Biochemist: Our target is a DNA topoisomerase (ATP-hydrolyzing) from Microbacteriaceae, and the chain shown may be only one of its domains. The binder is a nanobody of 125 residues. Both are numbered sequentially along the chains given here.

Target sequence: MALTEILNGYIRAIENPEKLFQVCANVSGGRDNERAAVAAAFEVSDVVANAILDLQVRRFTPRSIEQMRNELADYNRRLAELNRP

Starting nanobody: QVQLVESGGGLVQTGGSLRLSCAASGRTDSINIMGWFRQAPGKEREFVSSINWIIGYSFYANSVKGRFTISRDNAKNTVYLQMNSLKAEDTAVYYCAASSSLLIIDEAGGPINYWGQGTQVTVSS

Modelled complex:
Amino acid sequence: MALTEILNGYIRAIENPEKLFQVCANVSGGRDNERAAVAAAFEVSDVVANAILDLQVRRFTPRSIEQMRNELADYNRRLAELNRP
Amino acid sequence: QVQLVESGGGLVQTGGSLRLSCAASGRTDSINIMGWFRQAPGKEREFVSSINWIIGYSFYANSVKGRFTISRDNAKNTVYLQMNSLKAEDTAVYYCAASSSLLIIDEAGGPINYWGQGTQVTVSS
């Protein structure tokens, strides 16, 4: 899975608090089950799933989401510049 | 603000190893990423490695993959760069960097908020 696909999944989780809360509310069992449910729902690695579960609520504000989107856009632009023939 | 102090640089022969350390102090609560850049004489500063403990990923420049390992102390604002199989082209001043980026710093670059003063690594035959 390409790094940009992982980052898109991470941002998708932050942009979709309703889905994230539903996944969390419906999980049973311990921390391994919580991590696995988030990882499957958002198609991210186990490590990123843990980071999603440890998010501070302020990351869901429009300002934080905009910052993350801008950082991803900048990253994609820089990545394209590195790959120019 | 945030102060970054590097240590561990020095002179080593080709094939040798060094371990760099970078300790962050001050108001570090907004730092999400730490990493290393290097600058050889006459060249631009280039990305070496970074660790993002929010997303849980480490990144490496292609030129150092398999030879360098970045790690972070569990309790802290200290990162290490283990450099193995050193080559002459690894000779450079190595700079610690810290970022409040919410996503990543890698070979494509990214915003850096704080720089250390650098530590010299010299690899000789």

How does the starting design sit?

Structural biologist: Everything here, structures and binding effects alike, is computed rather than measured, and could be wrong. In the model, two binder loops lie against helices of the target. In CDR2, Ile55 touches target Tyr10, Tyr57 touches Ile6 and Val48, and Phe59 touches Leu3. CDR3 does more. Ser101 hydrogen-bonds to target Glu71, and the backbones of Leu102 and Leu103 do too. Leu102's side chain lies against Arg59, Gln67 and Met68, while Leu103's meets Tyr10, Met68, Glu71 and Leu72. Ile104 reaches Leu7 and Tyr75, Asp106 hydrogen-bonds to Tyr75, and the backbones of Ala108 and Gly109 bond to Arg78.

Biochemist: Take Ser100 to Val with Ala108 to Thr, both in CDR3. What happens?

Structural biologist: The pair is predicted to be tolerated, with binding about the same, so the parent stays as it was. Ser100 has only slight contact with target Gln67, whereas Val100 gains a backbone hydrogen bond to it. Ala108 touches Tyr75; Thr108 instead hydrogen-bonds to Arg78 and touches Arg78 and Leu82. Binder Asp106 gains a salt bridge with Arg78 but loses its packing on Tyr75. Perhaps these gains and losses roughly cancel.

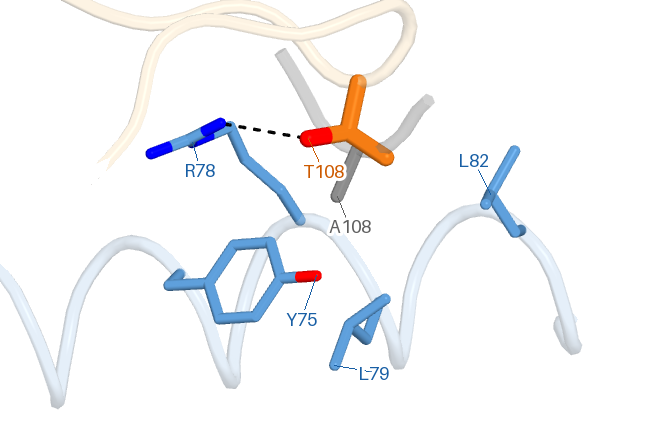
Close-up of Ala108 to Thr, with the old side chain in gray, the new one in orange and target residues Tyr75, Arg78, Leu79 and Leu82 in blue. Here and below, any dashes link polar atoms that lie close in one sampled model; some don't hold up in repeat predictions, and the text doesn't count them.

Biochemist: Next, three edits together: Tyr57 to Phe in CDR2, and Ser101 to Ile and Ile104 to Val in CDR3.

Structural biologist: This variant is predicted to bind better, and all three edits carry forward into the parent. Phe57 still touches target Ile6 but meets Val47 in place of Val48. Ile101 lies against Glu71, where Ser101 made a hydrogen bond. Val104 keeps Tyr75 and loses Leu7, and Leu102 no longer touches Arg59. A likely reason is that Phe57, lacking Tyr's hydroxyl, suits its greasy neighbors. The contacts don't show which edit matters most.

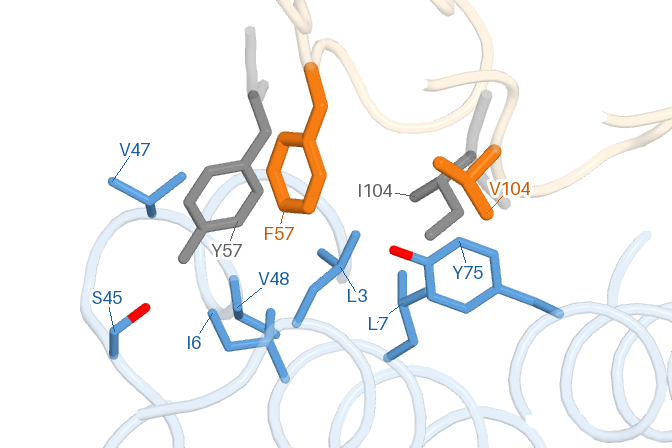
Close-up of Tyr57 to Phe and Ile104 to Val, with target residues Leu3, Ile6, Leu7, Ser45, Val47, Val48 and Tyr75.

Biochemist: With that parent, what about Ile54 to Val in CDR2 plus Gly109 to Leu in CDR3?

Structural biologist: Predicted binding is far weaker, so neither edit is kept. In the parent, Ile54 makes only light contact with target Tyr10 and Arg59, while Gly109's backbone hydrogen-bonds to Arg78. The model gives the variant no reliable placement, so there are no new contacts to compare. Leucine's bulk where glycine had no side chain may be the larger disturbance, but the two edits aren't separated.

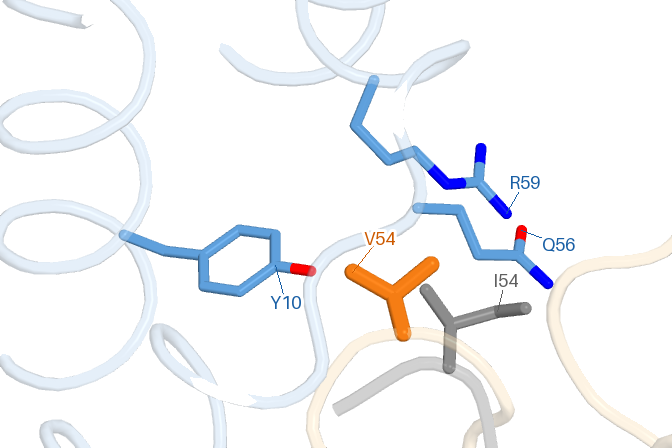
Close-up of Ile54 to Val, with target residues Tyr10, Gln56 and Arg59.

Biochemist: Now a CDR3 trio: Leu103 to Ile, Val104 to Arg and Gly110 to Trp.

Structural biologist: Together they are predicted to be highly damaging, and the parent is unchanged. Its Leu103 sits among target Leu7, Met68, Glu71 and Leu72, with a backbone hydrogen bond to Glu71. Val104 touches Tyr75, and Gly110 just brushes Arg78. No trustworthy pose emerges for the variant. Arg104 would bring a positive charge to a spot held by a small greasy side chain, which may contribute, though the blame can't be divided.

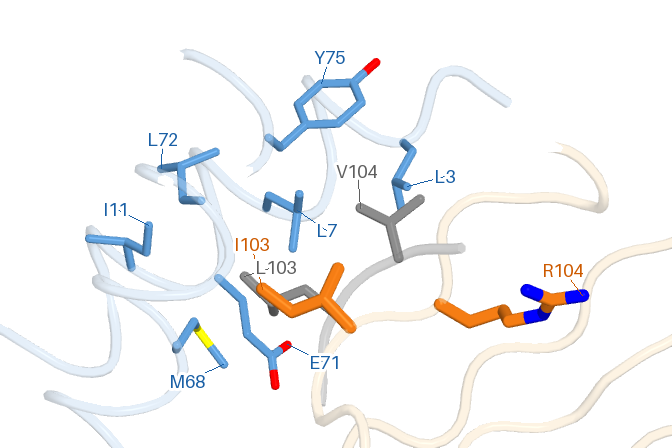
Close-up of Leu103 to Ile and Val104 to Arg, with target residues Leu3, Leu7, Ile11, Met68, Glu71, Leu72 and Tyr75.

Biochemist: What if two side chains are trimmed, Ile54 to Ala in CDR2 and Val104 to Ala in CDR3?

Structural biologist: That variant is predicted to bind worse, though the drop is less severe than in the previous two, and the parent stands. Ala54 keeps the same faint contact with target Tyr10 and Arg59. Ala104 loses Tyr75 and touches Leu3 instead. Both edits remove greasy surface, which probably costs some binding; the lost Tyr75 contact points toward position 104 without proving it.

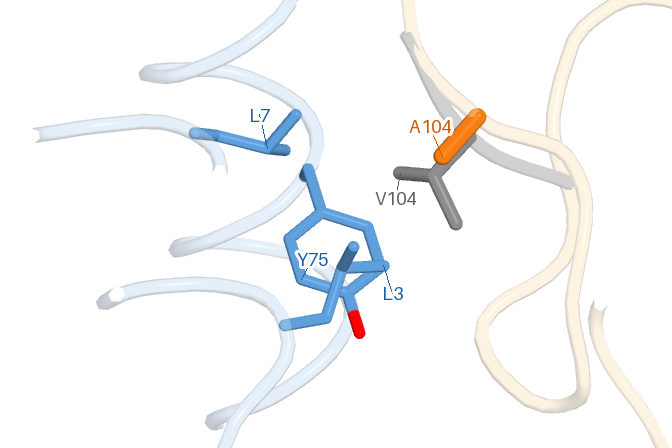
Close-up of Val104 to Ala, with target residues Leu3, Leu7 and Tyr75.

Biochemist: Leu102 to Ile is a subtle change of shape. It comes with Gly109 to Asn, also in CDR3.

Structural biologist: The pair is predicted to impair binding severely, and the parent keeps Leu102 and Gly109. Leu102 rests on target Gln67 and Met68, and its backbone bonds to Glu71; Gly109's backbone bonds to Arg78. With the variant's pose unresolved, the fate of those contacts is unknown. Ile102 is as greasy as leucine, so polarity can't be the objection there. Its branched shape, or any side chain at all at 109, could be.

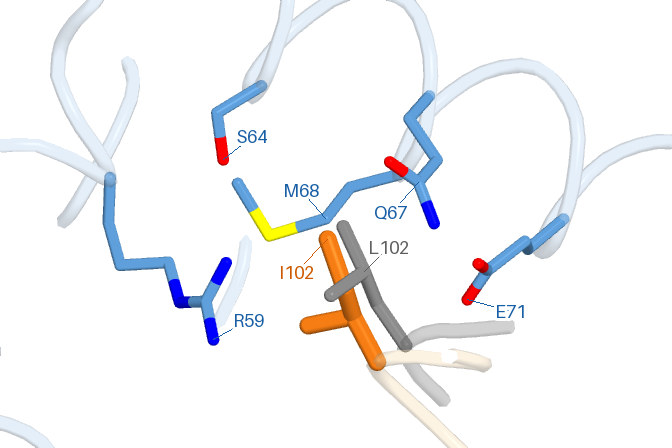
Close-up of Leu102 to Ile, with target residues Arg59, Ser64, Gln67, Met68 and Glu71.

Biochemist: Then two aromatic rings in CDR3: Val104 to Phe and Asp106 to Tyr.

Structural biologist: Predicted binding is much weaker, and neither ring is adopted. Parent Val104 touches target Tyr75, and Asp106 both touches that tyrosine and hydrogen-bonds to it. The model can't place the variant with confidence. Tyr106 gives up a negative charge and Phe104 adds bulk, and either could be at fault.

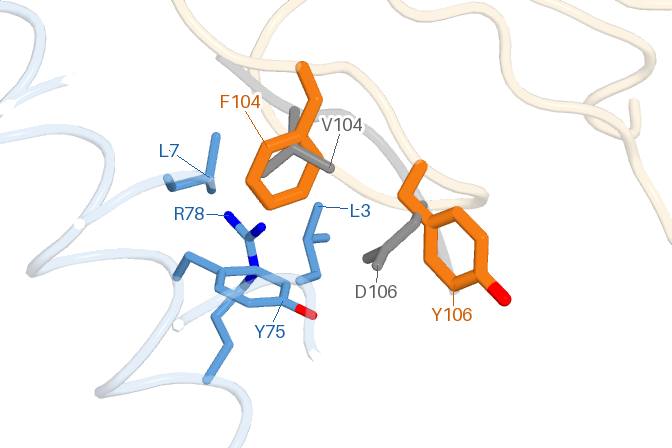
Close-up of Val104 to Phe and Asp106 to Tyr, with target residues Leu3, Leu7, Tyr75 and Arg78.

Biochemist: Here is a set across both loops: Phe59 to Ile in CDR2, with Leu102 to Tyr and Leu103 to Ile in CDR3.

Structural biologist: This one is predicted to bind far worse, so the parent remains. Yet its contacts look respectable. Ile59 still touches target Leu3. Tyr102 keeps Gln67 and Met68, adds Arg59 and Glu71, and hydrogen-bonds to Arg59. Ile103 loses only Leu72, and both backbone bonds to Glu71 survive. Elsewhere, Phe57 swaps Ile6 and Val47 for Leu7. These small losses don't explain so large a drop, and a longer list of contacts clearly doesn't guarantee a better prediction.

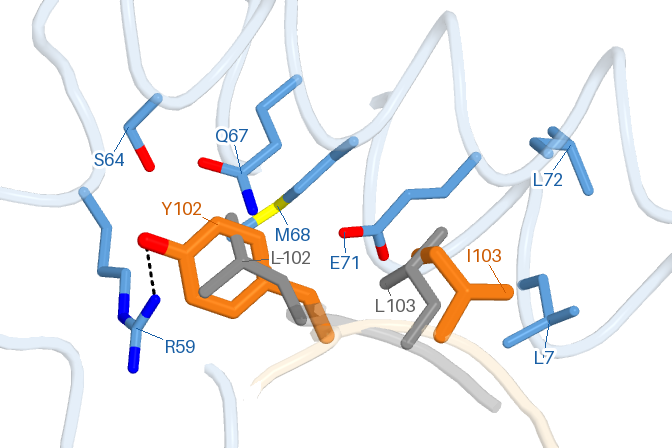
Close-up of Leu103 to Ile and Leu102 to Tyr, with target residues Leu7, Arg59, Ser64, Gln67, Met68, Glu71 and Leu72.

Biochemist: How does CDR3 take Leu102 to Pro, Ala108 to Ile and Gly109 to Thr?

Structural biologist: Very poorly: the combination is predicted to be strongly damaging, and nothing carries over. In the parent, all three positions use their backbones, Leu102 bonding to target Glu71, and Ala108 and Gly109 to Arg78. The variant has no dependable pose. Proline lacks a backbone N-H and stiffens the chain, so it may disturb this stretch, but the other two edits could matter as much.

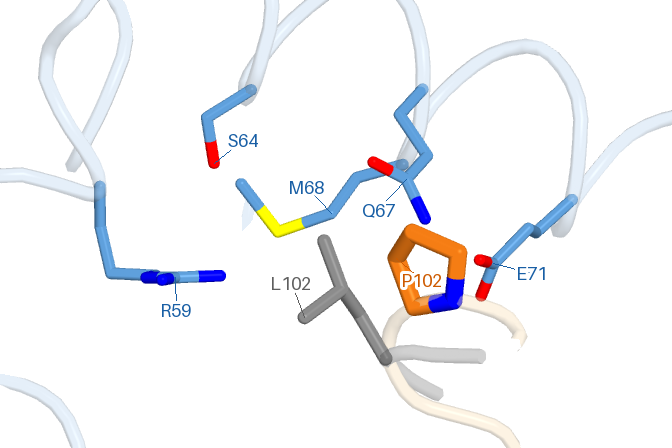
Close-up of Leu102 to Pro, with the variant laid onto the earlier design's pose and target residues Arg59, Ser64, Gln67, Met68 and Glu71.

Biochemist: And more polar side chains, with Ile101 to Arg, Leu103 to His and Gly109 to Gln, all in CDR3?

Structural biologist: Binding is predicted to be much worse, and the parent holds. Its Ile101 lies against target Glu71, so Arg101 might seem to offer a charge match. Leu103, however, sits against Leu7, Met68 and Leu72, where histidine is a more polar and probably poorer fit. The model finds no convincing placement, so any pairing of Arg101 with Glu71 remains unseen.

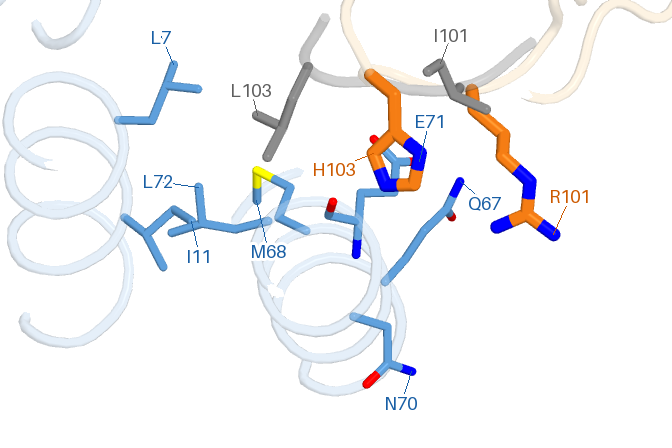
Close-up of Leu103 to His and Ile101 to Arg, with the variant laid onto the earlier design's pose and target residues Leu7, Ile11, Gln67, Met68, Asn70, Glu71 and Leu72.

Biochemist: What about Ile101 to Gln, Leu102 to Tyr and Ala108 to Glu, again in CDR3?

Structural biologist: The trio is predicted to impair binding badly, leaving the parent in place. Gln101 still touches target Glu71. Tyr102 gains Arg59, Ser64 and Glu71, including a hydrogen bond to Ser64. Glu108 keeps its backbone bond to Arg78 but trades Tyr75 and Arg78 packing for Leu79 and Leu82, and Gly109 loses its own bond to Arg78. A charged side chain beside two leucines is probably unfavorable, though that alone may not account for the size of the drop.

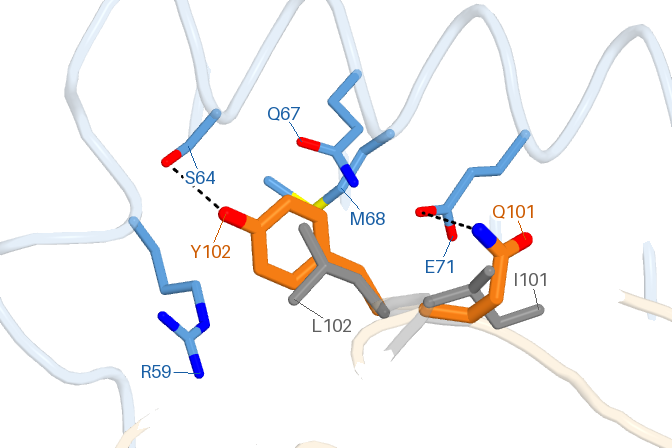
Close-up of Leu102 to Tyr and Ile101 to Gln, with target residues Arg59, Ser64, Gln67, Met68 and Glu71.

Biochemist: Ile54 to Phe in CDR2, alongside Gly110 to Gln in CDR3?

Structural biologist: Predicted to be very damaging, so both original residues stay. Each makes only glancing contact in the parent, Ile54 with target Tyr10 and Arg59, and Gly110 with Arg78. The variant's position is uncertain. Both edits add bulk, which may not fit, but the parent's sparse contacts don't explain such a large effect.

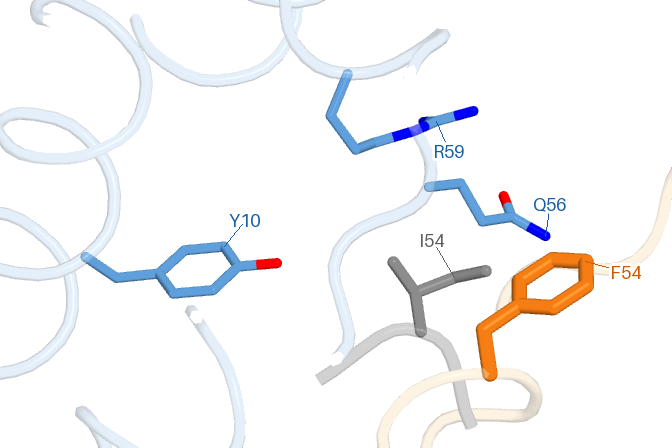
Close-up of Ile54 to Phe, with the variant laid onto the earlier design's pose and target residues Tyr10, Gln56 and Arg59.

Biochemist: Leu103 to Phe and Val104 to Leu keep CDR3 greasy. Does that help?

Structural biologist: No, predicted binding is far weaker, and the parent keeps Leu103 and Val104. Those residues touch target Leu7, Met68, Glu71 and Leu72 in the first case and Tyr75 in the second. Without a credible new pose, the clash can't be located, if there is one. Since both replacements are hydrophobic but larger, size is a likelier problem than polarity.

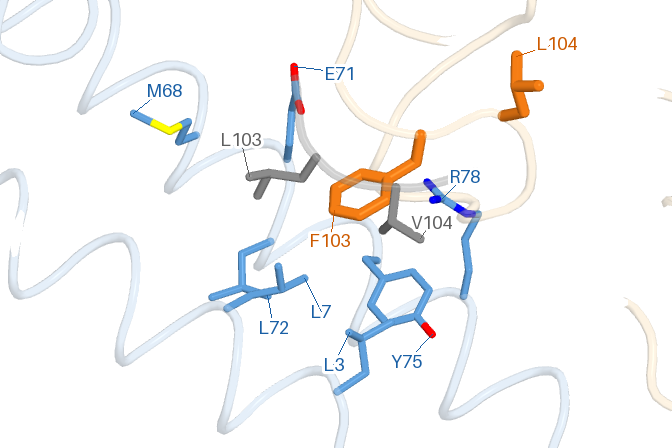
Close-up of Leu103 to Phe and Val104 to Leu, with the variant laid onto the earlier design's pose and target residues Leu3, Leu7, Met68, Glu71, Leu72, Tyr75 and Arg78.

Biochemist: Two CDR2 edits now: Phe57 to Leu and Phe59 to Arg.

Structural biologist: The pair is predicted to be advantageous, and both edits join the parent. Leu57 touches target Val48 rather than Ile6 and Val47, so it stays greasy among greasy neighbors. Arg59 still touches Leu3, as Phe59 did. Arginine's long carbon chain can plausibly cover a leucine while its charge stays near water. Which edit brings the gain isn't known.

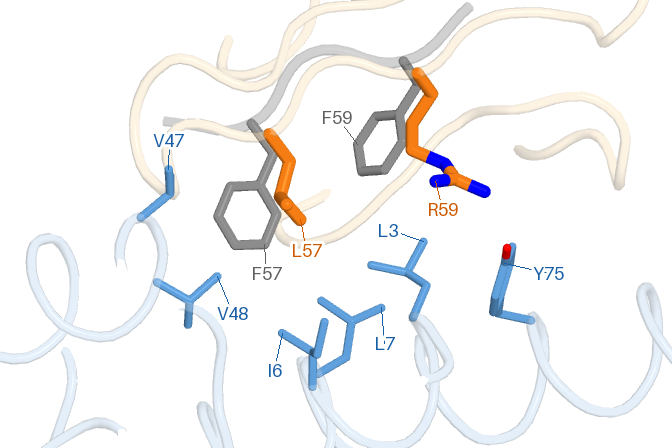
Close-up of Phe57 to Leu and Phe59 to Arg, with target residues Leu3, Ile6, Leu7, Val47, Val48 and Tyr75.

Biochemist: On this newer parent, consider Ile101 to Val, Leu102 to Phe and Gly109 to Tyr in CDR3.

Structural biologist: They are predicted to bind much worse together, and the parent is retained. Its Ile101 touches target Glu71, Leu102 covers Gln67 and Met68, and the backbones of Leu102 and Gly109 bond to Glu71 and Arg78. The variant yields no pose worth reading. Ile101 to Val is a small change, so the bulky rings at 102 and 109 seem likelier culprits.

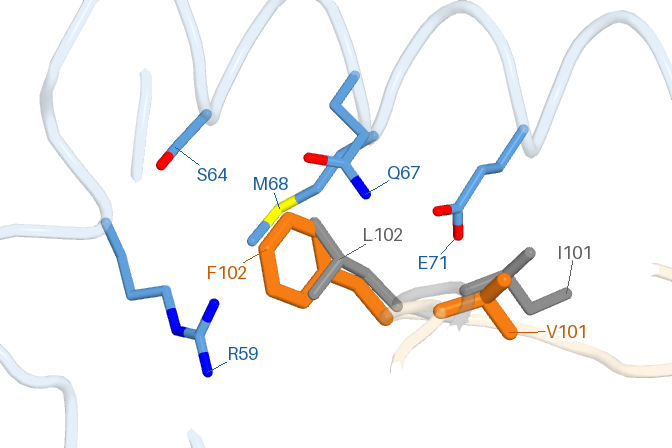
Close-up of Leu102 to Phe and Ile101 to Val, with target residues Arg59, Ser64, Gln67, Met68 and Glu71.

Biochemist: And Leu102 to Trp, Leu103 to Asn and Glu107 to Ile, also in CDR3?

Structural biologist: That variant is predicted to be severely damaging, so the parent is unchanged. Leu103 there touches target Leu7, Tyr10, Met68, Glu71 and Leu72, while Glu107 only grazes Leu82. Again the new arrangement can't be trusted. Asn103 would put a polar group in a largely greasy site, a plausible cost, while Trp102 adds much bulk beside it.

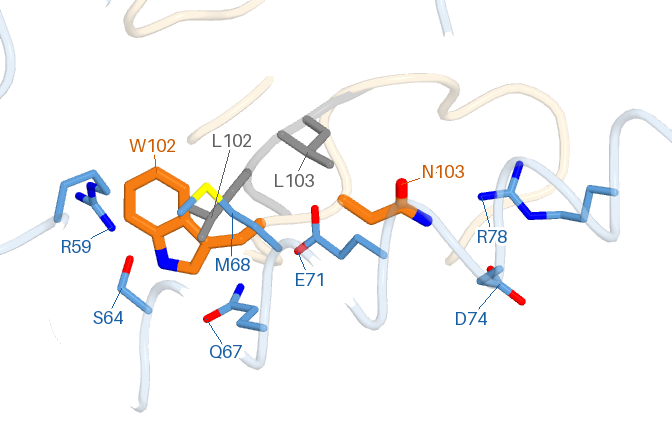
Close-up of Leu102 to Trp and Leu103 to Asn, with the variant laid onto the earlier design's pose and target residues Arg59, Ser64, Gln67, Met68, Glu71, Asp74 and Arg78.

Biochemist: So which design is best overall?

Structural biologist: The parent as it now stands, with Leu57, Arg59, Ile101 and Val104 replacing Tyr57, Phe59, Ser101 and Ile104. It is predicted to bind far better than the start, with moderate confidence in its interface.

Best design: QVQLVESGGGLVQTGGSLRLSCAASGRTDSINIMGWFRQAPGKEREFVSSINWIIGLSRYANSVKGRFTISRDNAKNTVYLQMNSLKAEDTAVYYCAASSILLVIDEAGGPINYWGQGTQVTVSS

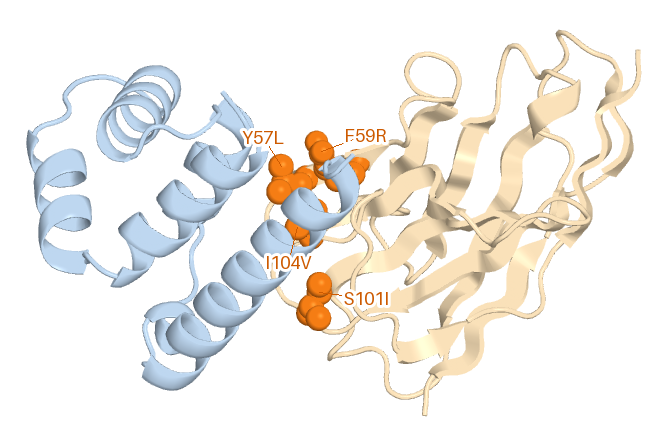
The whole final complex, with the target in pale blue, the binder in pale orange and the side chains that differ from the start as orange spheres.

Biochemist: What does this target want from a binder?

Structural biologist: The predictions favor a CDR3 centered on leucines at 102 and 103. Leu102 covers target Gln67 and Met68, Leu103 fills the site around Leu7, Tyr10, Met68 and Leu72, and both backbones bond to Glu71. Every replacement tried at either position came in a much weaker variant, even isoleucine, but always with other edits.

Beside them, a small greasy residue suits 104, near Leu7 and Tyr75: valine is in the best design, while alanine, leucine, phenylalanine and arginine all appeared in weaker variants. Isoleucine is favored at 101, against Glu71. Keep Asp106 for its hydrogen bond to Tyr75, and glycine at 109, where the backbone meets Arg78 and all five side chains tried accompanied large losses. At 108, alanine serves well and threonine looks tolerable; isoleucine and glutamate came in much weaker variants.

In CDR2, the predictions favor a greasy residue at 57, near Val48, and arginine at 59, over Leu3. Ile55, against Tyr10, was never varied, and Ile54 is best left alone. Avoid extra bulk or charge in the CDR3 core, and don't judge a variant by its number of contacts. Because edits always came in groups, these are leanings for each position, not isolated effects.